# Minibinder substitutions against GreA

The target is bacterial transcription elongation factor GreA.

Target sequence: MAEEKKYLTKEGLEKLKNELQDLKNKRREISGRIEEALKLGDLSENAEYHEAKDEQGLNEARIRELEEILSNAVVIHSELGKKKYVCVEVGCTIEVKIDGSSKKYTIVGPSEANPAQGLISNESPIGQAFLGKKIGEAVDVEAPAGKIKYKILSIE

Starting binder: MHMTKEERLKKRIRELISETYERLKKLPDDEFSRGMGAMMAIEEAKNRGELTLEEVIEALDELLKEVQ

Predicted complex (target, then binder):
Amino acid sequence: MAEEKKYLTKEGLEKLKNELQDLKNKRREISGRIEEALKLGDLSENAEYHEAKDEQGLNEARIRELEEILSNAVVIHSELGKKKYVCVEVGCTIEVKIDGSSKKYTIVGPSEANPAQGLISNESPIGQAFLGKKIGEAVDVEAPAGKIKYKILSIE
Amino acid sequence: MHMTKEERLKKRIRELISETYERLKKLPDDEFSRGMGAMMAIEEAKNRGELTLEEVIEALDELLKEVQ
């Protein structure tokens, strides 16, 4: 289904913008290869023509995908500003209490997730459970070993 | 040697496609994208048998008028 928000870091956004520009530049190169192939004989037997048409289709599909992502992008600013968060948002680093100890998680987009380093996808069950919560709220997350209860100690 | 009607139409189509790509490459990005989309749609309809050869020629002629 069509339009959903995509959360990106500033670096992630710039990376996708650069890829899109490269694909747009390649668009004209591919069209040039098609034009040159059209100067030859029977198109149904021309391998270069068919390869270029295949690349054209793939290139255009990726362009459309990137344009949709970028048009729905929301840039997270957790590292660039001293933003004081009222509730958990993508880009936040939270400290949570679990079984008498504490842990820190940073909520990030799926492409940046690394659970071993505390980078939790906003699309994961644990990330979804934290989004929108405030300091002092308890959050229950279903895990293979059972329900795990967290309490939010801070949001940064 | 005589070419069939079908062979003449296919040759005309190839000439129109070649001319269209040649004109498209000279267009600014927005116009290039729009014209490329129209060209690809015509080619796909032709490949699926949704257009007769004459209808493909008419569609390409219309596209060429638009992309100057």
């Amino acid at each position: 289904m069509a339009e959903e928000k995509k959360y990106l870091t500033k670096e992630g956004l710039e990376k996708l913008k650069n890829e899109l520009q490269d694909l747009k530049n390649k668009r004209r190169e591919i069209s040039g290869r098609i034009e040159e192939a059209l100067k030859l004989g029977d198109l149904s037997e021309n391998a270069e023509y068919h390869e270029a048409k295949d690349e054209q289709g793939l290139n255009e599909a990726r362009i459309r995908e990137l344009e949709e992502i970028l048009s729905n992008a929301v840039v997270i600013h957790s590292e660039l500003g001293k933003k004081k968060y009222v509730c958990v948002e993508v880009g936040c680093t939270i400290e949570v209490k679990i079984d008498g100890s504490s842990k820190k998680y940073t909520i990030v987009g799926p492409s940046e997730a690394n659970p071993a380093q505390g980078l939790i996808s906003n699309e994961s069950p644990i990330g979804q459970a934290f989004l929108g919560k405030k300091i002092g709220e308890a959050v229950d997350v279903e895990a293979p070993a059972g329900k795990i209860k967290y309490k939010i100690l801070s949001i940064e | 040697m005589h070419m069939t009607k079908e062979e003449r139409l296919k040759k005309r189509i190839r000439e129109l496609i070649s001319e269209t790509y040649e004109r498209l490459k000279k267009l600014p990005d927005d116009e290039f994208s729009r014209g490329m989309g129209a060209m690809m749609a015509i080619e796909e309809a032709k490949n699926r048998g949704e257009l007769t050869l004459e209808e493909v020629i008419e569609a390409l002629d219309e596209l060429l008028k638009e992309v100057q």

All structures and changes in binding described here are computed, not measured.

## Step 1: D29P+F32Y+M36A

In binder helix 2, Asp29 forms a salt bridge with target Arg28, Phe32 rests against target Arg27, Arg28 and Ser31, and Met36 grazes target Ser31 and Gln56. For binding, the combination is predicted to be detrimental, so the starting design remains the incumbent. The variant has no reliable pose, though losing the Asp29 charge may contribute.

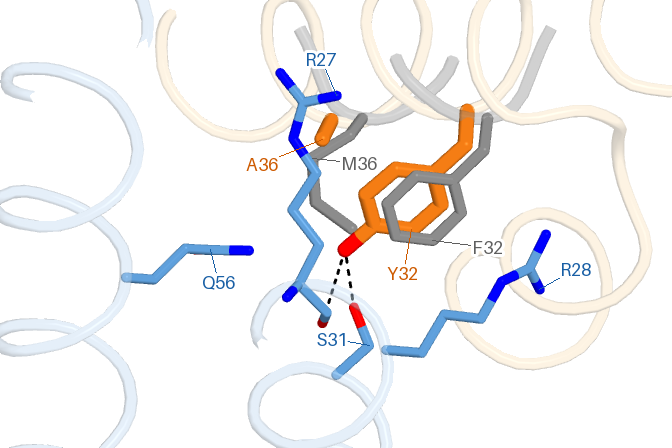
F32Y+M36A, with old side chains in gray, new ones in orange, and target Arg27, Arg28, Ser31 and Gln56 in blue. Here and below, any dashes link polar atoms that lie close in one sampled model; the text follows the consensus of the predictions, so the two can differ.

## Step 2: R14E+M36I+E43D

Binder Arg14, in helix 1, hydrogen-bonds to the backbone of target Leu38 and touches target Leu43. Binder Met36 makes marginal contact, while binder Glu43 pairs with target Lys53. Against the incumbent, predicted binding is inferior. No dependable pose emerges to show which substitution is responsible.

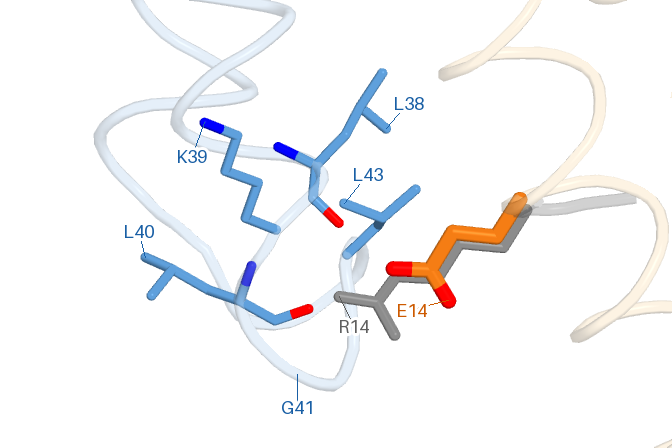
R14E overlaid on the earlier pose, near target Leu38, Lys39 and Leu43.

## Step 3: R14D+F32Y+M36K

Binder Arg14 again starts beside target Leu38, binder Phe32 against the target arginines, and binder Met36 near target Gln56. The variant's computed affinity is lower than the incumbent's. Its placement is uncertain, but a new lysine may be unwelcome near this basic surface.

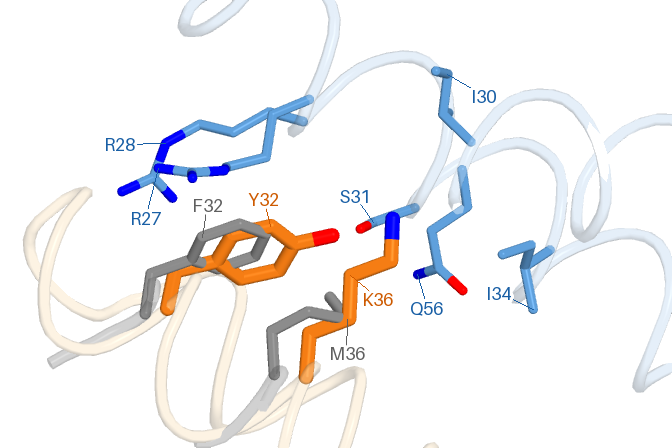
M36K+F32Y overlaid on the earlier pose, near target Arg27, Arg28, Ser31 and Gln56.

## Step 4: L27E

Leu27, in the binder's loop, hydrogen-bonds through its backbone to target Arg28. Once L27E is introduced, the modelled interaction weakens. No clear pose remains. Glutamate offers the same backbone, so the leucine side chain perhaps helps shape the loop.

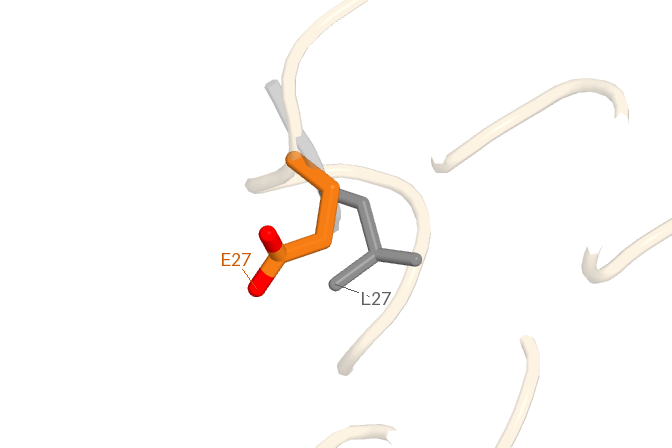
L27E, with no target residue close enough to draw.

## Step 5: E22D

Glu22, in binder helix 1, lies near the similarly charged target Glu35. As far as predicted binding goes, E22D is neutral and is not kept. Aspartate remains near that glutamate, presumably preserving any repulsion.

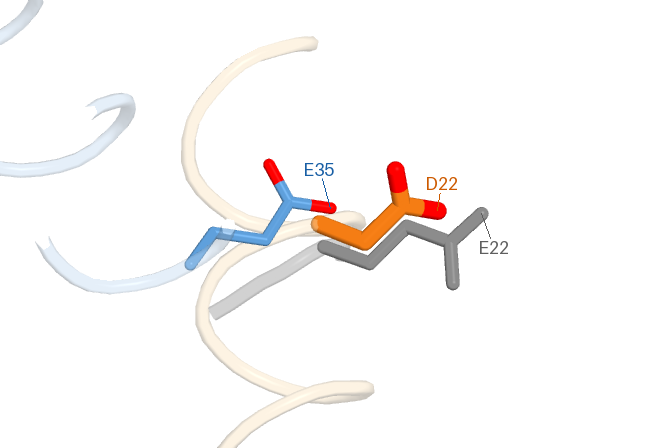
E22D beside target Glu35.

## Step 6: R14T+P28E

Binder Arg14 contacts target Leu38 and Leu43, and Pro28 in the binder's loop brushes target Arg28. Modelled binding is indistinguishable from that of the incumbent, which stays. The threonine makes no lasting contact and the glutamate remains peripheral, suggesting that the Arg14 contacts are dispensable in this pose.

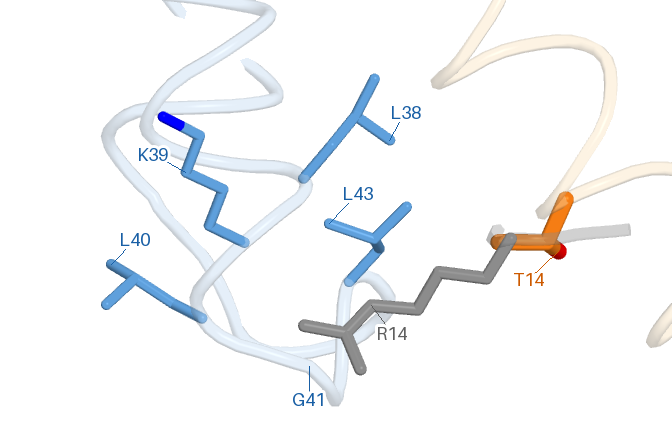
R14T near target Leu38, Lys39 and Leu43.

## Step 7: K25Y+S33T

Binder Lys25 forms a salt bridge with target Glu35 and a backbone hydrogen bond with target Arg28. Binder Ser33 hydrogen-bonds to target Arg27. Affinity is expected to be lower than the incumbent's. The variant cannot be placed reliably, so loss of the salt bridge is only a possible cause.

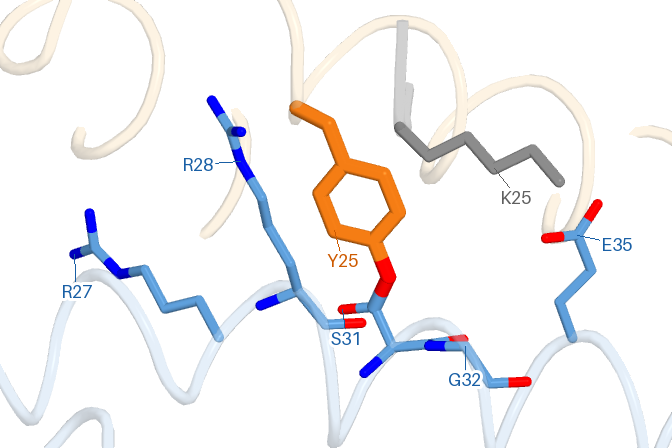
K25Y near target Arg28, Ser31 and Glu35.

## Step 8: Y21E+L27D

Tyr21, in binder helix 1, lies against target Ser31, Ile34 and Leu38, while the binder's Leu27 backbone holds target Arg28. With both replaced, the predicted interaction weakens. The pose is unresolved, but trading two bulky residues for acids plausibly costs packing.

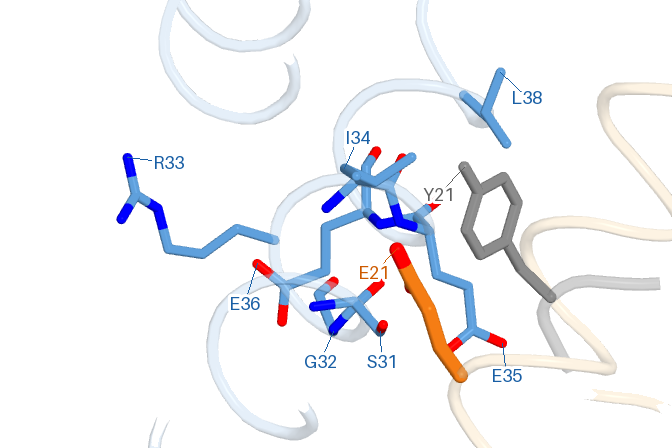
Y21E overlaid on the earlier pose, near target Ser31, Ile34, Glu35 and Leu38.

## Step 9: S18A+E22L+E43P

Binder Ser18 touches target Leu38, binder Glu22 sits near target Glu35, and binder Glu43 pairs with target Lys53. The computed effect on binding is detrimental. No convincing pose results. Proline may disrupt helix 2, though its effect is not isolated.

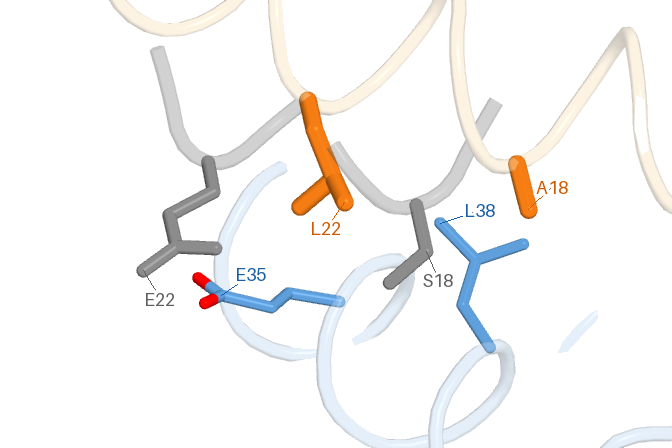
S18A+E22L near target Glu35 and Leu38.

## Step 10: M40N

Met40, in binder helix 2, leans on target Gln56 and Glu60. Set against the incumbent, the variant shows superior predicted binding, and M40N is carried forward.

The asparagine hydrogen-bonds to target Lys53 and Gln56, so its amide probably suits this polar patch. Binder Glu43 gains a hydrogen bond and packing with target Tyr49, and binder Met36 settles against target Gln56. Binder Tyr21 and Phe32 lose contact with target Leu38 and Ser31, respectively.

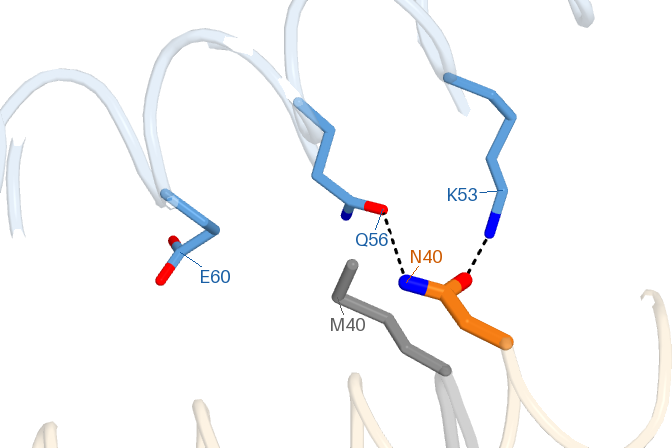
M40N with target Lys53, Gln56 and Glu60.

## Step 11: K26E+E43D

Lys26, ending binder helix 1, skims target Arg28, while binder Glu43 now engages target Tyr49 and Lys53. Modelled affinity is lower than that of the M40N incumbent. There is no trustworthy pose, but the shorter aspartate may reach those partners poorly.

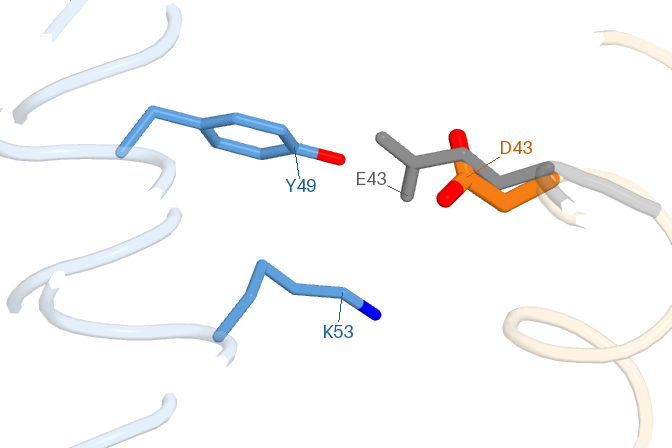
E43D near target Tyr49 and Lys53.

## Step 12: I17L+S33V

Ile17, in binder helix 1, contacts target Leu38, and binder Ser33 now only grazes target Arg27 and Glu60. Once both substitutions are introduced, the predicted interaction strengthens, and this variant becomes the incumbent.

The leucine keeps the contact with target Leu38, and the valine sits against target Arg27, possibly using the nonpolar stem of that side chain. Binder Tyr21 and Phe32 recover their lost contacts. Neither substitution can be credited alone.

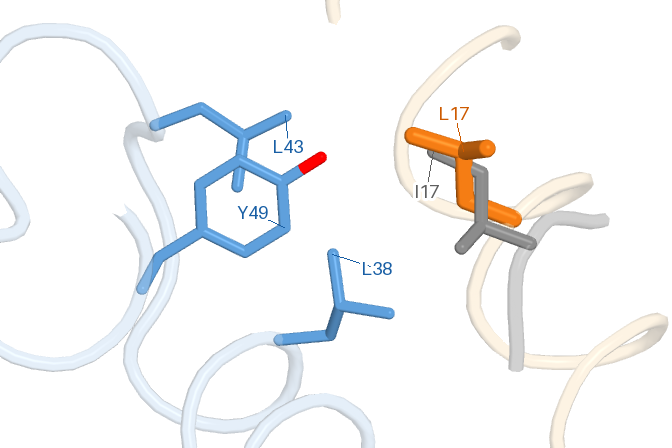
I17L near target Leu38, Leu43 and Tyr49.

## Step 13: L17I+N40M+E43M

Binder Leu17 touches target Leu38, binder Asn40 hydrogen-bonds to target Lys53 and Gln56, and binder Glu43 engages target Tyr49 and Lys53. For predicted binding, this set is highly beneficial, and all three substitutions are carried forward.

The pose shifts. Binder Ile17 meets target Leu38 and Lys39, binder Met40 spans target Ile34, Tyr49, Lys53 and Gln56, and binder Met43 covers target Leu38. Binder Ser18 now hydrogen-bonds to target Glu35 and Lys39, and binder Arg14 moves onto that lysine.

Better burial of the target's hydrophobic patch is a likely reason. Two substitutions restore starting residues, so the best choice at binder position 40 may depend on its neighbours and the pose.

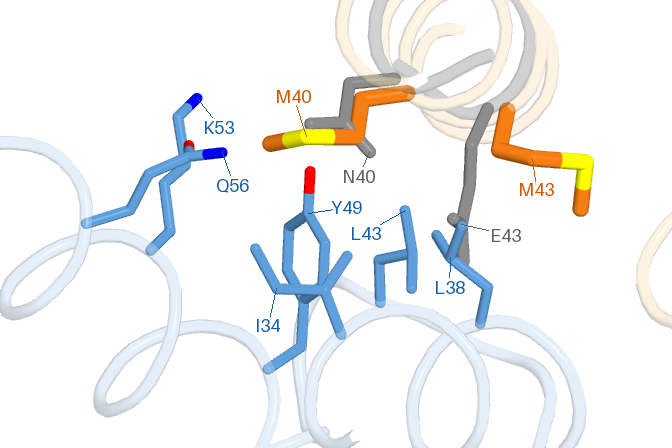
N40M+E43M, with the old binder overlaid on the new pose, near target Ile34, Leu38, Tyr49 and Lys53.

## Step 14: M40E+I42L

Binder Met40 lies among target Ile34, Tyr49, Lys53 and Gln56, whereas binder Ile42 has no consistent target contact. Computed binding is indistinguishable from the incumbent's, and neither substitution is kept.

The glutamate still touches target Ile34 and pairs with target Lys53, while the leucine stays out of contact. Binder Glu44 loses its own bridge to that lysine and some packing disappears, so gains and losses may cancel.

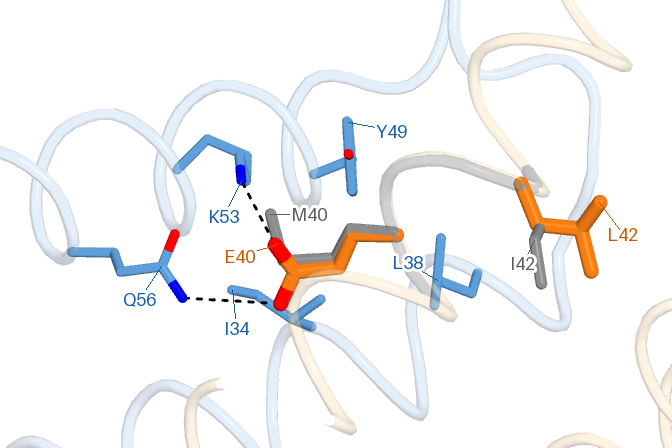
M40E+I42L with target Ile34, Tyr49, Lys53 and Gln56.

## Step 15: K25R

In this pose, binder Lys25 contacts target Arg28 through a backbone hydrogen bond. Predicted affinity is about the same, so the incumbent stays. Arginine keeps both the charge and the backbone bond, which probably explains the tolerance.

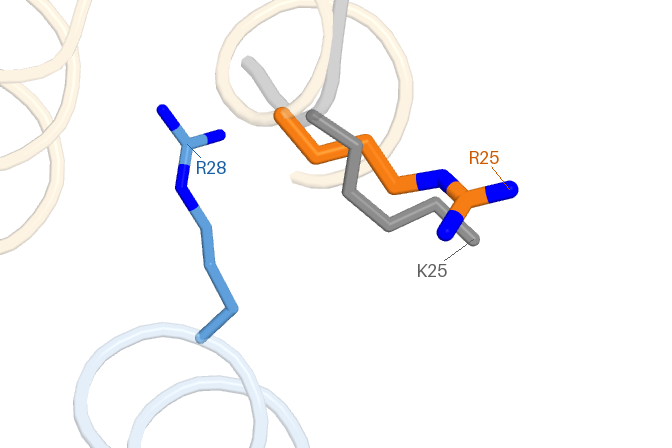
K25R beside target Arg28.

## Step 16: Y21A+E44D+N47H

Binder Tyr21 covers target Ser31, Gly32 and Glu35 and hydrogen-bonds to the glycine's backbone. In helix 2, binder Glu44 engages target Tyr49 and Lys53, and binder Asn47 hydrogen-bonds to the target loop at Leu43 and Ser44. With these substitutions, the modelled interaction weakens sharply.

Alanine touches only target Glu35. Aspartate keeps the polar bonds but not the packing against target Tyr49, and histidine touches target Ser44 without the loop hydrogen bonds. Losses on both helices probably add up.

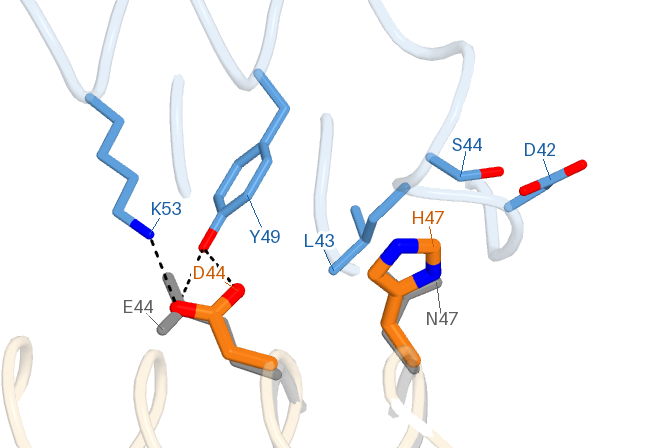
E44D+N47H near target Leu43, Ser44, Tyr49 and Lys53.

## Step 17: Y21Q

Binder Tyr21, lying across target Ser31, Gly32 and Glu35, is here replaced alone. The predicted effect on binding is detrimental. Glutamine hydrogen-bonds to target Ser31 and touches target Glu35 but loses the glycine contacts. A broad ring probably fits better over the helix surface that glycine leaves exposed.

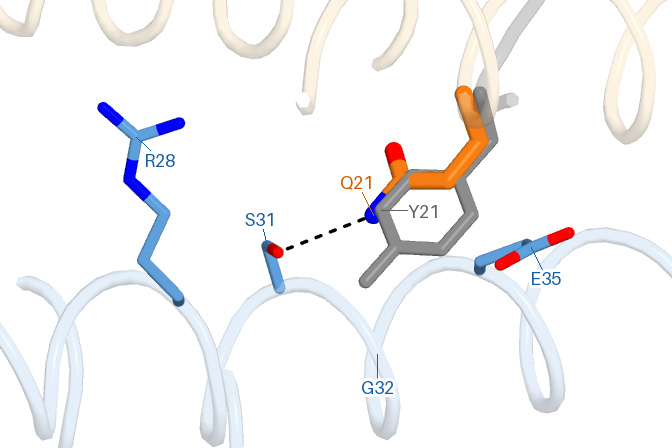
Y21Q near target Ser31, Gly32 and Glu35.

## S33V+E43M and what GreA wants

The best design is the step 13 variant. It differs from the start by S33V+E43M, has a confidently modelled interface, and is predicted to bind far better.

Final binder: MHMTKEERLKKRIRELISETYERLKKLPDDEFVRGMGAMMAIMEAKNRGELTLEEVIEALDELLKEVQ

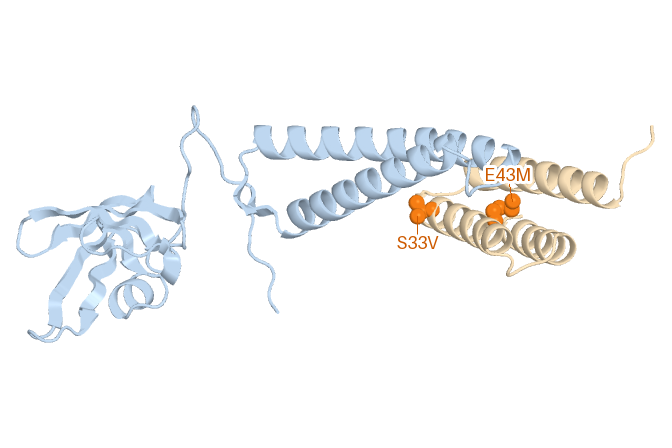
The final complex, with the target in pale blue, the binder in pale orange and side chains differing from the start as orange spheres.

The predictions favor a nonpolar centre, with binder Ile17, Met36, Met39, Met40 and Met43 covering target Ile34 and Leu38. Binder position 40 also borders polar residues: asparagine is preferred in the earlier pose, and glutamate appears tolerated in the later one. Binder Tyr21 supplies a ring over target Gly32, while binder Phe32 and Val33 provide nonpolar contact with target Arg27.

Around this centre, the favored design uses polar partners. Binder Asp29 pairs with target Arg27 and Arg28, binder Ser18 bonds to target Glu35 and Lys39, binder Glu44 engages target Tyr49 and Lys53, and binder Asn47 holds the target loop. None of these four is tested alone.

The predictions argue against replacing binder Tyr21 with a smaller side chain or binder Leu27 with an acid. More tentatively, since the evidence comes from combined substitutions, they disfavor proline in helix 2 and aspartate at binder position 43.